User: Which surface of the target, a TPM domain-containing protein from Mycobacteriaceae, does this 63-residue minibinder cover?

Target: MTLAQAVTDSTGALSSEQIAEVKSTVKSLQAARDVRLWVVYVDAFNVPPGEWARKTLSLTNMGERDAILAVATKQRKYAFLVAPAAGNRQAVDDMRINTIEPKLRDGDFAGAAVAAATGLQTLS

Starting binder: MKTYKYKYKDEDGDITDIEILEENGQYYHSANNEFPDDDDEKAKRKKRKLYKEIEKLIKELEQ

Structure prediction before any mutation:
């Protein structure tokens, strides 16, 4: 999928206020740590989530400090792909387990993205 | 970019596909993730074991 902006919702599952909140946290991350987090909501992936996220970043011309959170809201699958310069692997694994996945379990799709952006922003 | 694919069998016998990515000598993964359905503690323990295996695989690739 080709991305034109930091936050893309093709599902209609998020309100305009939720999208604005996600955009605000993505902007704060970029300002604080020079990391671009791309957030994408779709109904379903047509390929495995990791492959989908990787191909989407490739089409967006991924930089060394890019990350993507891709969420398939109806399929209940996601990918969180973080370039090594944007976050160390253990910290990223911890974010998946402890903060992102609980939000996704509960259907809090905006909260999952806020958790991802906030988690990346707190890294040194 | 290079990709490396593995299969991982968990303690319940379920198979997980692992994809490790390499760019400019740096390794990372996306670990094809599903939303959790289980209570948090069991799900977290299984994910930690998966991520430990991924780290072991990455260390082998870095040789």
């Amino acid at each position: 999928m080709t991305l034109a902006q930091a936050v893309t919702d093709s599902t209609g599952a998020l309100s305009s206020e939720q999208i604005a909140e996600v955009k605000s946290t993505v902007k704060s991350l970029q300002a604080a740590r020079d990391v671009r987090l791309w957030v994408v909501y779709v109904d379903a992936f047509n390929v495995p989530p990791g492959e989908w996220a990787r191909k989407t970043l490739s089409l967006t011309n991924m930089g060394e400090r890019d990350a993507i959170l891709a969420v398939a809201t109806k399929q209940r699958k996601y990918a969180f792909l973080v370039a090594p310069a944007a976050g160390n692997r253990q910290a990223v694994d911890d974010m998946r387990i402890n903060t992102i996945e609980p939000k996704l379990r509960d259907g809090d799709f905006a909260g999952a993205a806020v958790a991802a952006a906030t988690g990346l922003q707190t890294l040194s | 970019m290079k990709t490396y694919k593995y299969k991982y069998k968990d303690e319940d016998g379920d198979i997980t596909d692992i994809e490790i990515l390499e760019e400019n000598g740096q390794y990372y993964h996306s670990a094809n993730n599903e939303f959790p359905d289980d209570d948090d503690e069991k799900a977290k323990r299984k994910k930690r074991k998966l991520y430990k295996e991924i780290e072991k695989l990455i260390k082998e690739l870095e040789q």

Advisor: It covers the target strand running from Arg76 to Val82 and the helices around it. Binder strands lie against target Arg54, Leu81 and Pro84, a binder loop reaches toward target Tyr78, Leu104 and Phe109, and the binder helix follows target Arg89, Asp93, Ile97 and Glu101. All structures and outcomes here are computed predictions, not measurements.

User: Call the best design so far the reference. In the first step, is the effect of H29S with S30A on affinity positive, negative or null?

Advisor: Null, as predicted. Binder His29 gives up hydrogen bonds to target Asp93 and Arg96, while position 30 only grazes the target either way. Salt bridges form elsewhere, from binder Glu23 to target Arg54 and binder Glu62 to target Arg89, and may compensate.

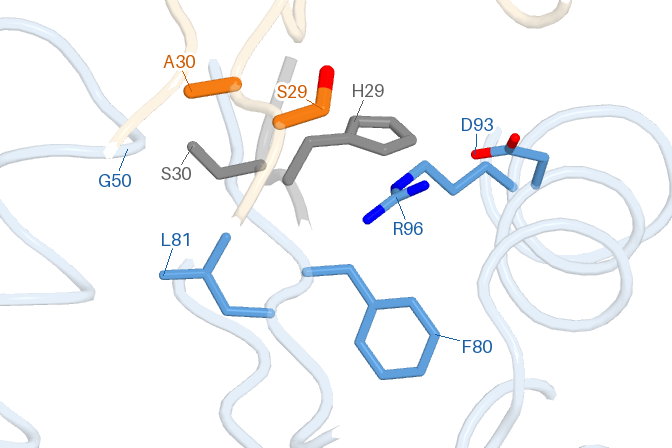
H29S and S30A near target Gly50, Leu81, Asp93 and Arg96, with old side chains gray, new ones orange and target residues blue. Throughout, dashed lines are the polar contacts of just the one model drawn; the text follows the consensus of the predictions, so the two can differ.

User: Would you expect E34D to destabilise the complex?

Advisor: No, predicted stability stays about the same. In the binder loop, Glu34 rests against target Lys77, and the shorter aspartate forms a salt bridge with that lysine, to no evident advantage.

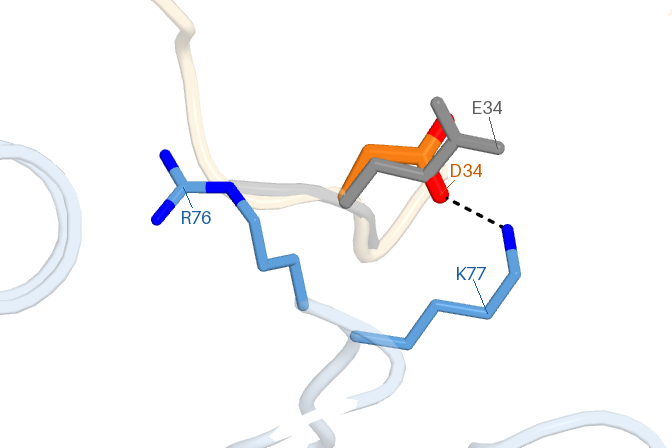
E34D beside target Arg76 and Lys77.

User: What is the net effect on binding of N33V?

Advisor: No net effect is predicted. Valine keeps this loop position's backbone hydrogen bond with target Tyr78, while its packing moves from that tyrosine to target Pro49. A bond between backbones needs no particular side chain, which may explain the tolerance.

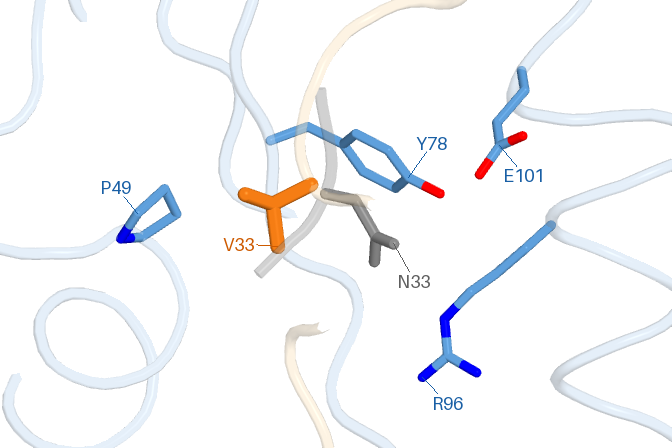
N33V among target Pro49, Tyr78, Arg96 and Glu101.

User: What would you expect D37N to do to binding strength?

Advisor: Probably nothing, by the prediction. Binder Asp37 sits in the loop with no lasting target contact, and the neutral asparagine only brushes target Arg76 and Arg105.

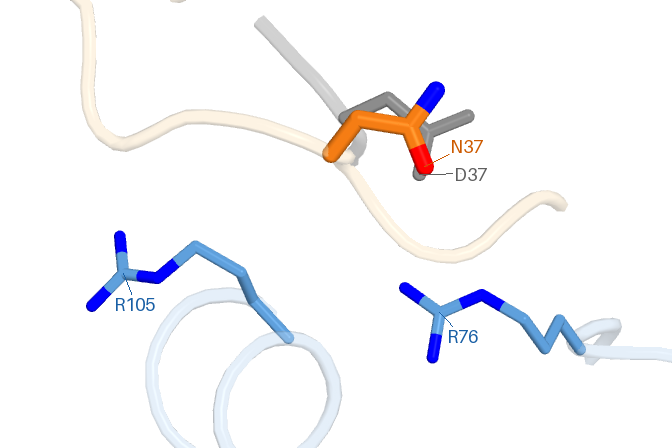
D37N near target Arg76 and Arg105.

User: How does the variant with F35D and I58G fare against the reference?

Advisor: It is predicted to fare far worse. Binder Phe35 nestles among target Val71, Tyr78, Leu104 and Phe109, and Ile58 on the binder helix leans on target Arg89. With both replaced, the binder cannot be placed reliably. A charge is a poor substitute for a ring in a hydrophobic pocket, and glycine tends to weaken helices, but this step cannot divide the blame.

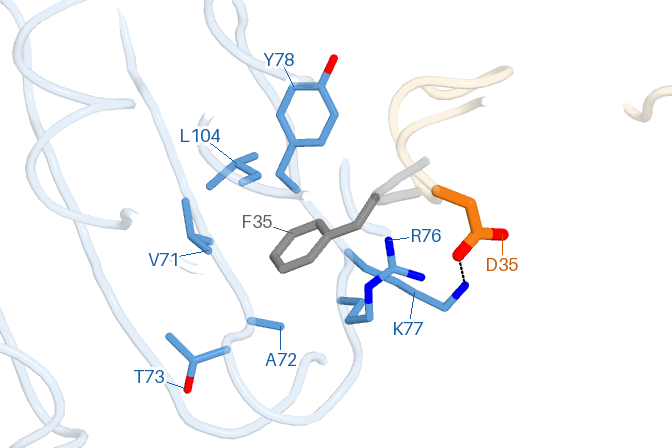
F35D with target Val71, Arg76, Lys77, Tyr78 and Leu104.

User: Which direction does binding move with E34A?

Advisor: Nowhere; predicted binding stays flat. Alanine loses the glutamate's packing against target Lys77. Taken with E34D, this suggests that an acid at binder position 34 contributes little.

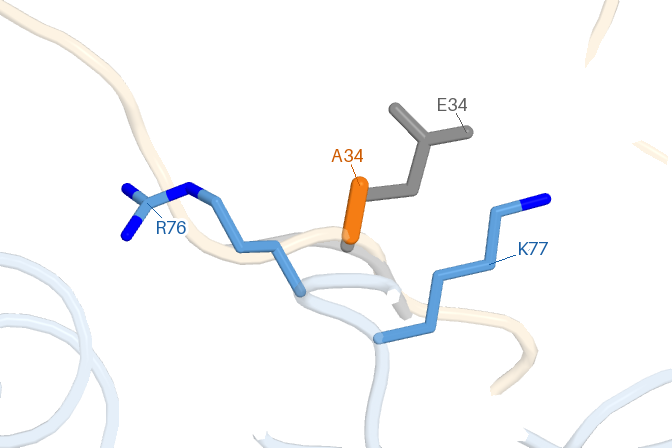
E34A next to target Arg76 and Lys77.

User: Is the effect of Y27D with Y28F positive, negative or null?

Advisor: Negative, in the prediction. On the binder's third strand, position 27 loses its backbone hydrogen bond to target Arg89. Phe28, lacking the tyrosine hydroxyl, stays on target Leu81 but no longer covers target Pro84. Either substitution, or both, could be responsible.

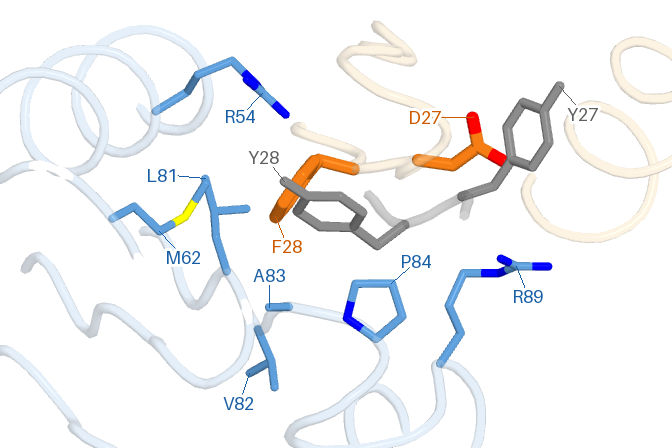
Y27D and Y28F around target Arg54, Leu81, Pro84 and Arg89.

User: Would you expect L21A with D40S to destabilise the complex?

Advisor: No, its modelled stability is much the same. Trimming Leu21 on the binder's second strand removes packing against target Arg54 and Leu81, so those contacts seem dispensable here. Position 40, in the binder helix, has no consistent target contact before or after.

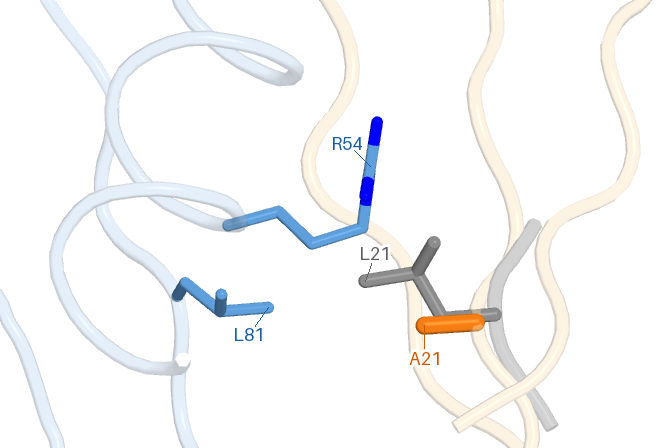
L21A with target Arg54 and Leu81.

User: What is the net effect of putting K44F into the reference?

Advisor: A net loss in predicted binding. Both lysine and phenylalanine at this helix position lie against target Ile97, so the contacts don't explain the loss. A more hydrophobic side chain is not automatically better beside a hydrophobic target residue.

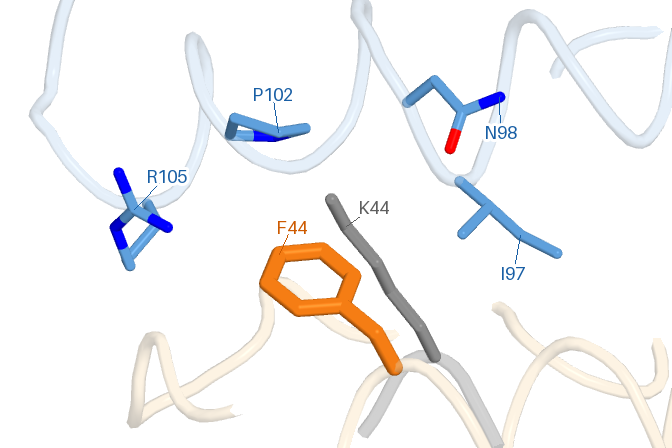
K44F near target Ile97, Asn98, Pro102 and Arg105.

User: What might H29L do to binding strength, if anything?

Advisor: Nothing much is expected. Leucine cannot make the histidine's side-chain hydrogen bonds to target Asp93 and Arg96, but binder Glu23 and Tyr28 pick up contacts with target Arg54. As with serine here, the interface appears to adjust around the loss.

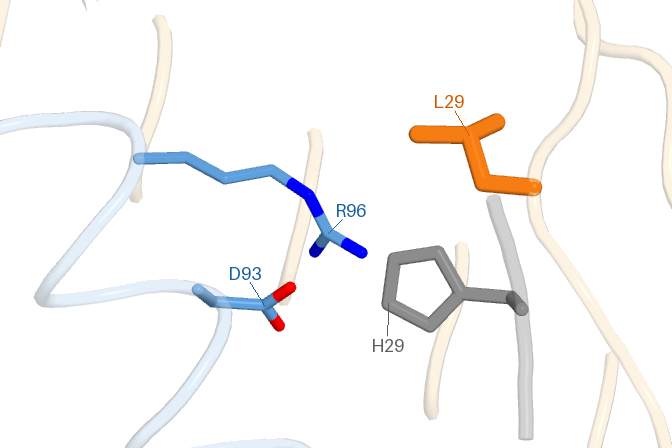
H29L beside target Asp93 and Arg96.

User: How does the A31Q variant fare?

Advisor: It fares better in the prediction and becomes the reference. Ala31 in the binder loop has no lasting target contact, and glutamine only skims target Gly50, Tyr78 and Ala79. Binder Ser30 takes over from binder Leu21 in packing against target Leu81. The loop may settle differently, but such light contacts don't fully explain the gain.

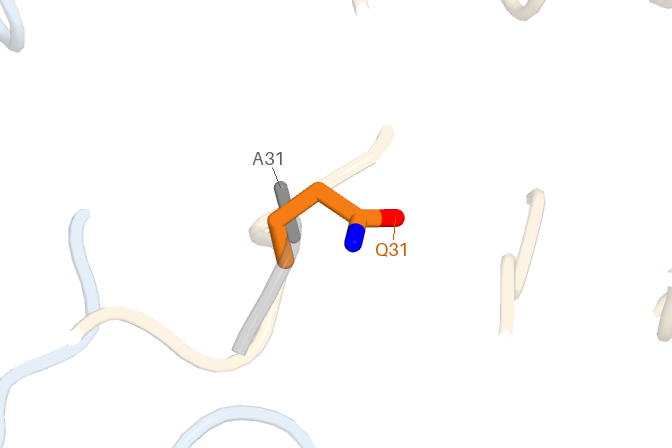
A31Q, with no target residue close enough to be drawn.

User: With Gln31 carried forward, which direction does binding move with F35M?

Advisor: It stays level, as modelled. Methionine keeps the backbone hydrogen bond with target Arg76 and still reaches target Leu104 and Phe109, though it no longer packs against Val71 or Tyr78. A flexible hydrophobic side chain seems an adequate stand-in for the ring.

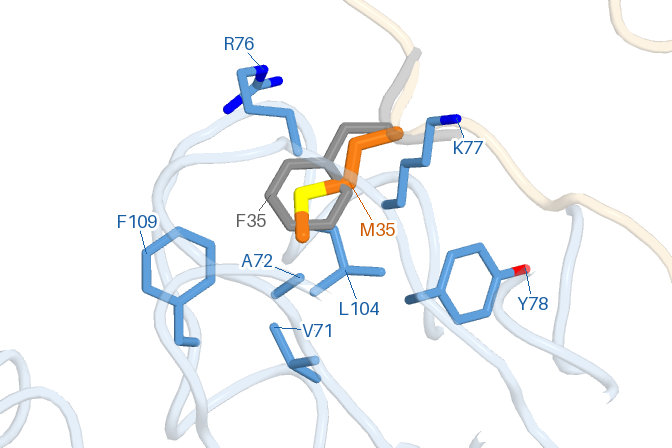
F35M among target Val71, Arg76, Tyr78, Leu104 and Phe109.

User: Is the effect of F35D alone positive, negative or null?

Advisor: Negative for predicted affinity. Aspartate leaves the hydrophobic pocket and loses the backbone bond with target Arg76, and neighbouring binder Pro36 lets go of target Arg76 and Arg105. Since methionine is tolerated, the likely trouble is the loss of a nonpolar occupant for the pocket.

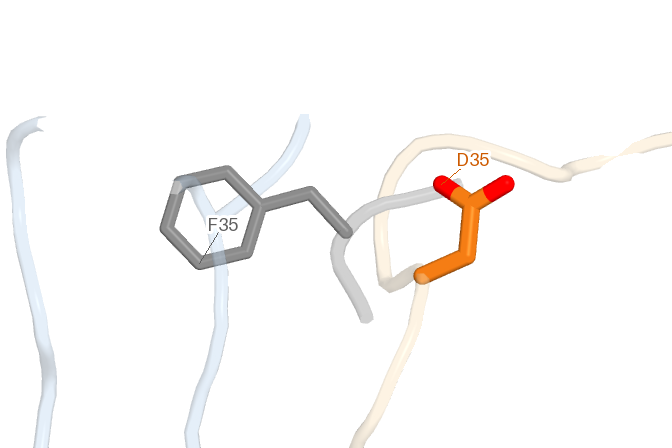
F35D, with the old binder laid onto the new pose and no target residue near enough to be drawn.

User: Would you expect E34W with F35D to destabilise the complex?

Advisor: No, the complex is predicted to be stabilised, and both substitutions join Gln31 in the reference. The binder shifts, and its Trp34 takes the pocket that Phe35 vacates, contacting target Val71, Arg76, Lys77, Tyr78, Leu104, Arg105 and Phe109. It inherits the backbone bond with target Arg76 and adds a hydrogen bond to the backbone of target Leu104, while binder Asp35 merely brushes target Arg105. Because F35D alone is unfavourable, the rescue can be credited to tryptophan, though whether the aspartate helps in this pose is unknown.

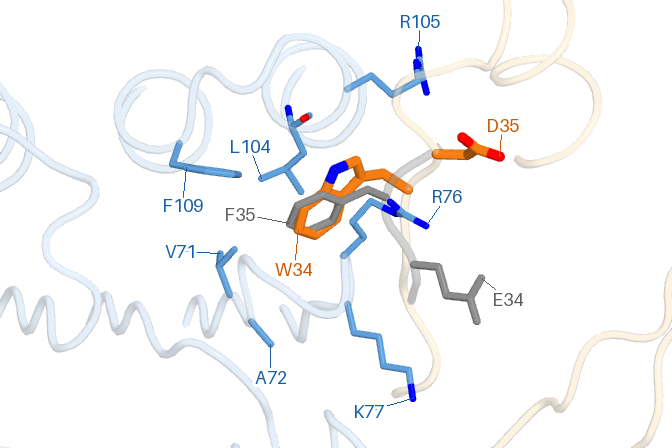
E34W and F35D with target Val71, Arg76, Leu104, Arg105 and Phe109.

User: What is the net effect of W34Y on that reference?

Advisor: A net loss in computed binding. Tyrosine keeps the backbone bond with target Arg76, but loses packing against target Tyr78 and Phe109 and the hydrogen bond to target Leu104. Tryptophan's larger ring, with its NH donor, probably fits the pocket better from this position.

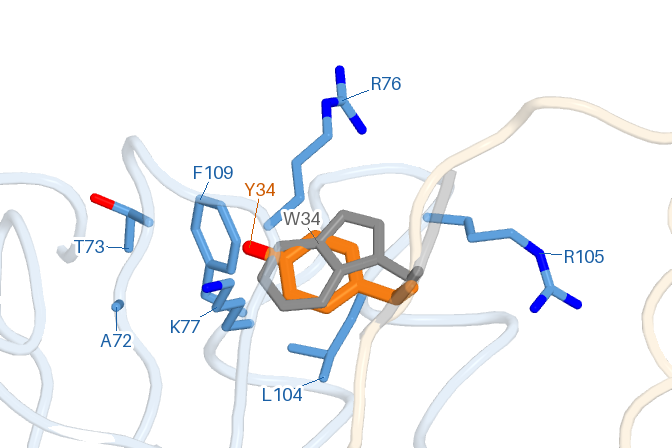
W34Y amid target Arg76, Lys77, Leu104, Arg105 and Phe109.

User: What would you expect E19Q with Y51H to do to binding strength?

Advisor: Probably weaken it, according to the prediction. On the binder's second strand, Gln19 replaces a close approach of like charges with a hydrogen bond to target Glu51, which looks helpful. On the binder helix, His51 keeps target Asp93, Arg96 and Ile97 but loses the tyrosine's packing and hydrogen bond with target Glu101. That is a plausible cause, although neither substitution is isolated.

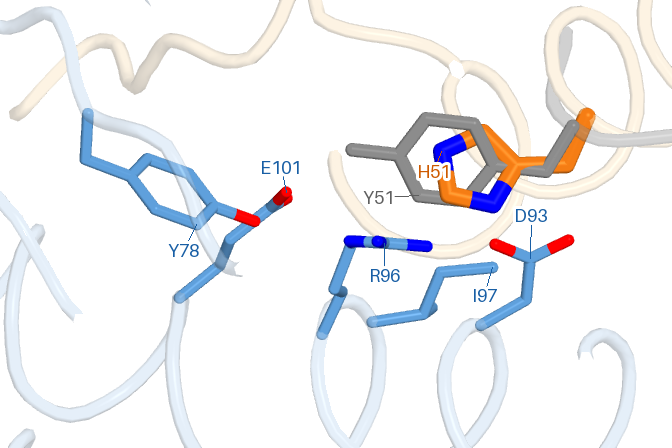
Y51H near target Asp93, Arg96, Ile97 and Glu101.

User: How does R48M fare compared with the reference?

Advisor: It is predicted to fare better and is carried forward. Arg48 in the binder helix rests on target Ile97, which methionine hardly reaches, so local contacts don't account for the gain. Farther off, binder Leu21 returns to target Arg54, and binder Ser30 gains a hydrogen bond to the backbone of target Gly50. The benefit may be indirect.

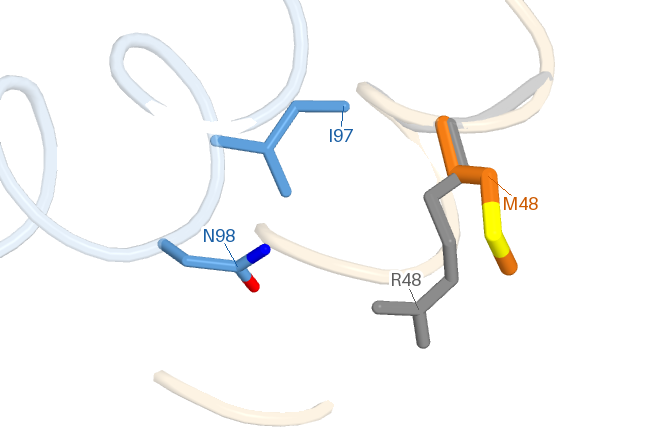
R48M beside target Ile97 and Asn98.

User: Which direction does binding move with Y28L?

Advisor: Sharply downward, in the prediction. Leucine still meets target Leu81 and adds target Gly50, but binder Met1 and Leu21 come off target Arg54, and binder Glu19 leaves target Pro48. The tyrosine may help hold the binder's sheet in position, a larger role than its direct contact suggests.

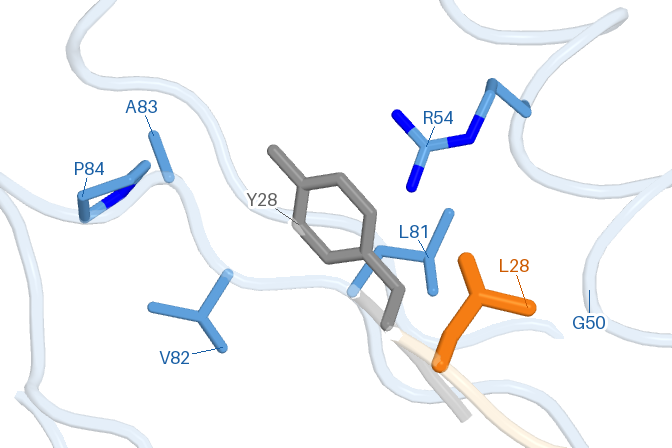
Y28L among target Gly50, Arg54, Leu81 and Pro84.

User: Is the effect of Y51R on affinity positive, negative or null?

Advisor: Strongly negative, as computed. Arginine forms salt bridges with target Asp93 and Asp94, but gives up packing against target Arg96 and Glu101 and the hydrogen bond to the latter. Histidine here also loses target Glu101, so tyrosine's combination of ring and hydroxyl seems worth more than added charge pairs.

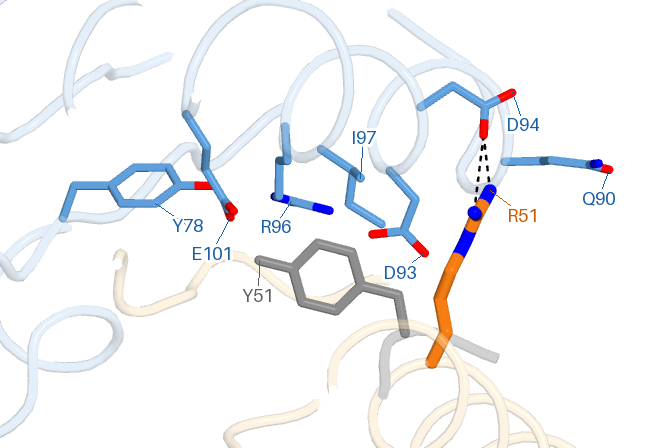
Y51R with target Asp93, Asp94, Arg96, Ile97 and Glu101.

User: Which design comes out best overall?

Advisor: The one carrying A31Q, E34W, F35D and R48M: MKTYKYKYKDEDGDITDIEILEENGQYYHSQNNWDPDDDDEKAKRKKMKLYKEIEKLIKELEQ

It is predicted to bind far better than the start, with a confidently modelled interface. Its loop has slipped by one residue: binder Asn32 now makes the backbone bond with target Tyr78, and binder Trp34 the one with target Arg76.

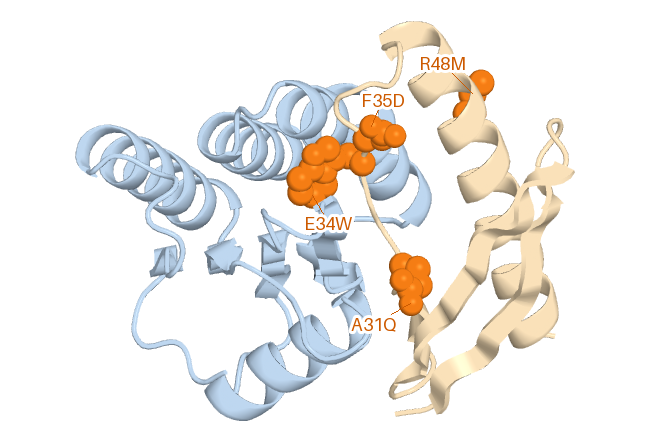
The whole final complex, with the target pale blue, the binder pale orange and side chains that differ from the start as orange spheres.

User: So what does this target want from a binder?

Advisor: The predictions favor a large hydrophobic side chain in the pocket lined by target Val71, Tyr78, Leu104 and Phe109, presented by a loop whose backbone pairs with the target strand. Phenylalanine or methionine serves from binder position 35, but tryptophan at 34, alongside Asp35, does better. They also favor tyrosine at binder position 28, over target Leu81, and at 51, spanning target Asp93 to Glu101. Binder Gln31 and Met48 are preferred too, despite little direct contact. Binder positions 21, 29, 33 and 37 tolerate the substitutions tried, at least in the starting pose.

The predictions argue against aspartate at binder position 35 when nothing else fills the pocket, and against tyrosine at 34, leucine at 28 and phenylalanine at 44. They also disfavor trading binder Tyr51 for arginine, even with the salt bridges it brings.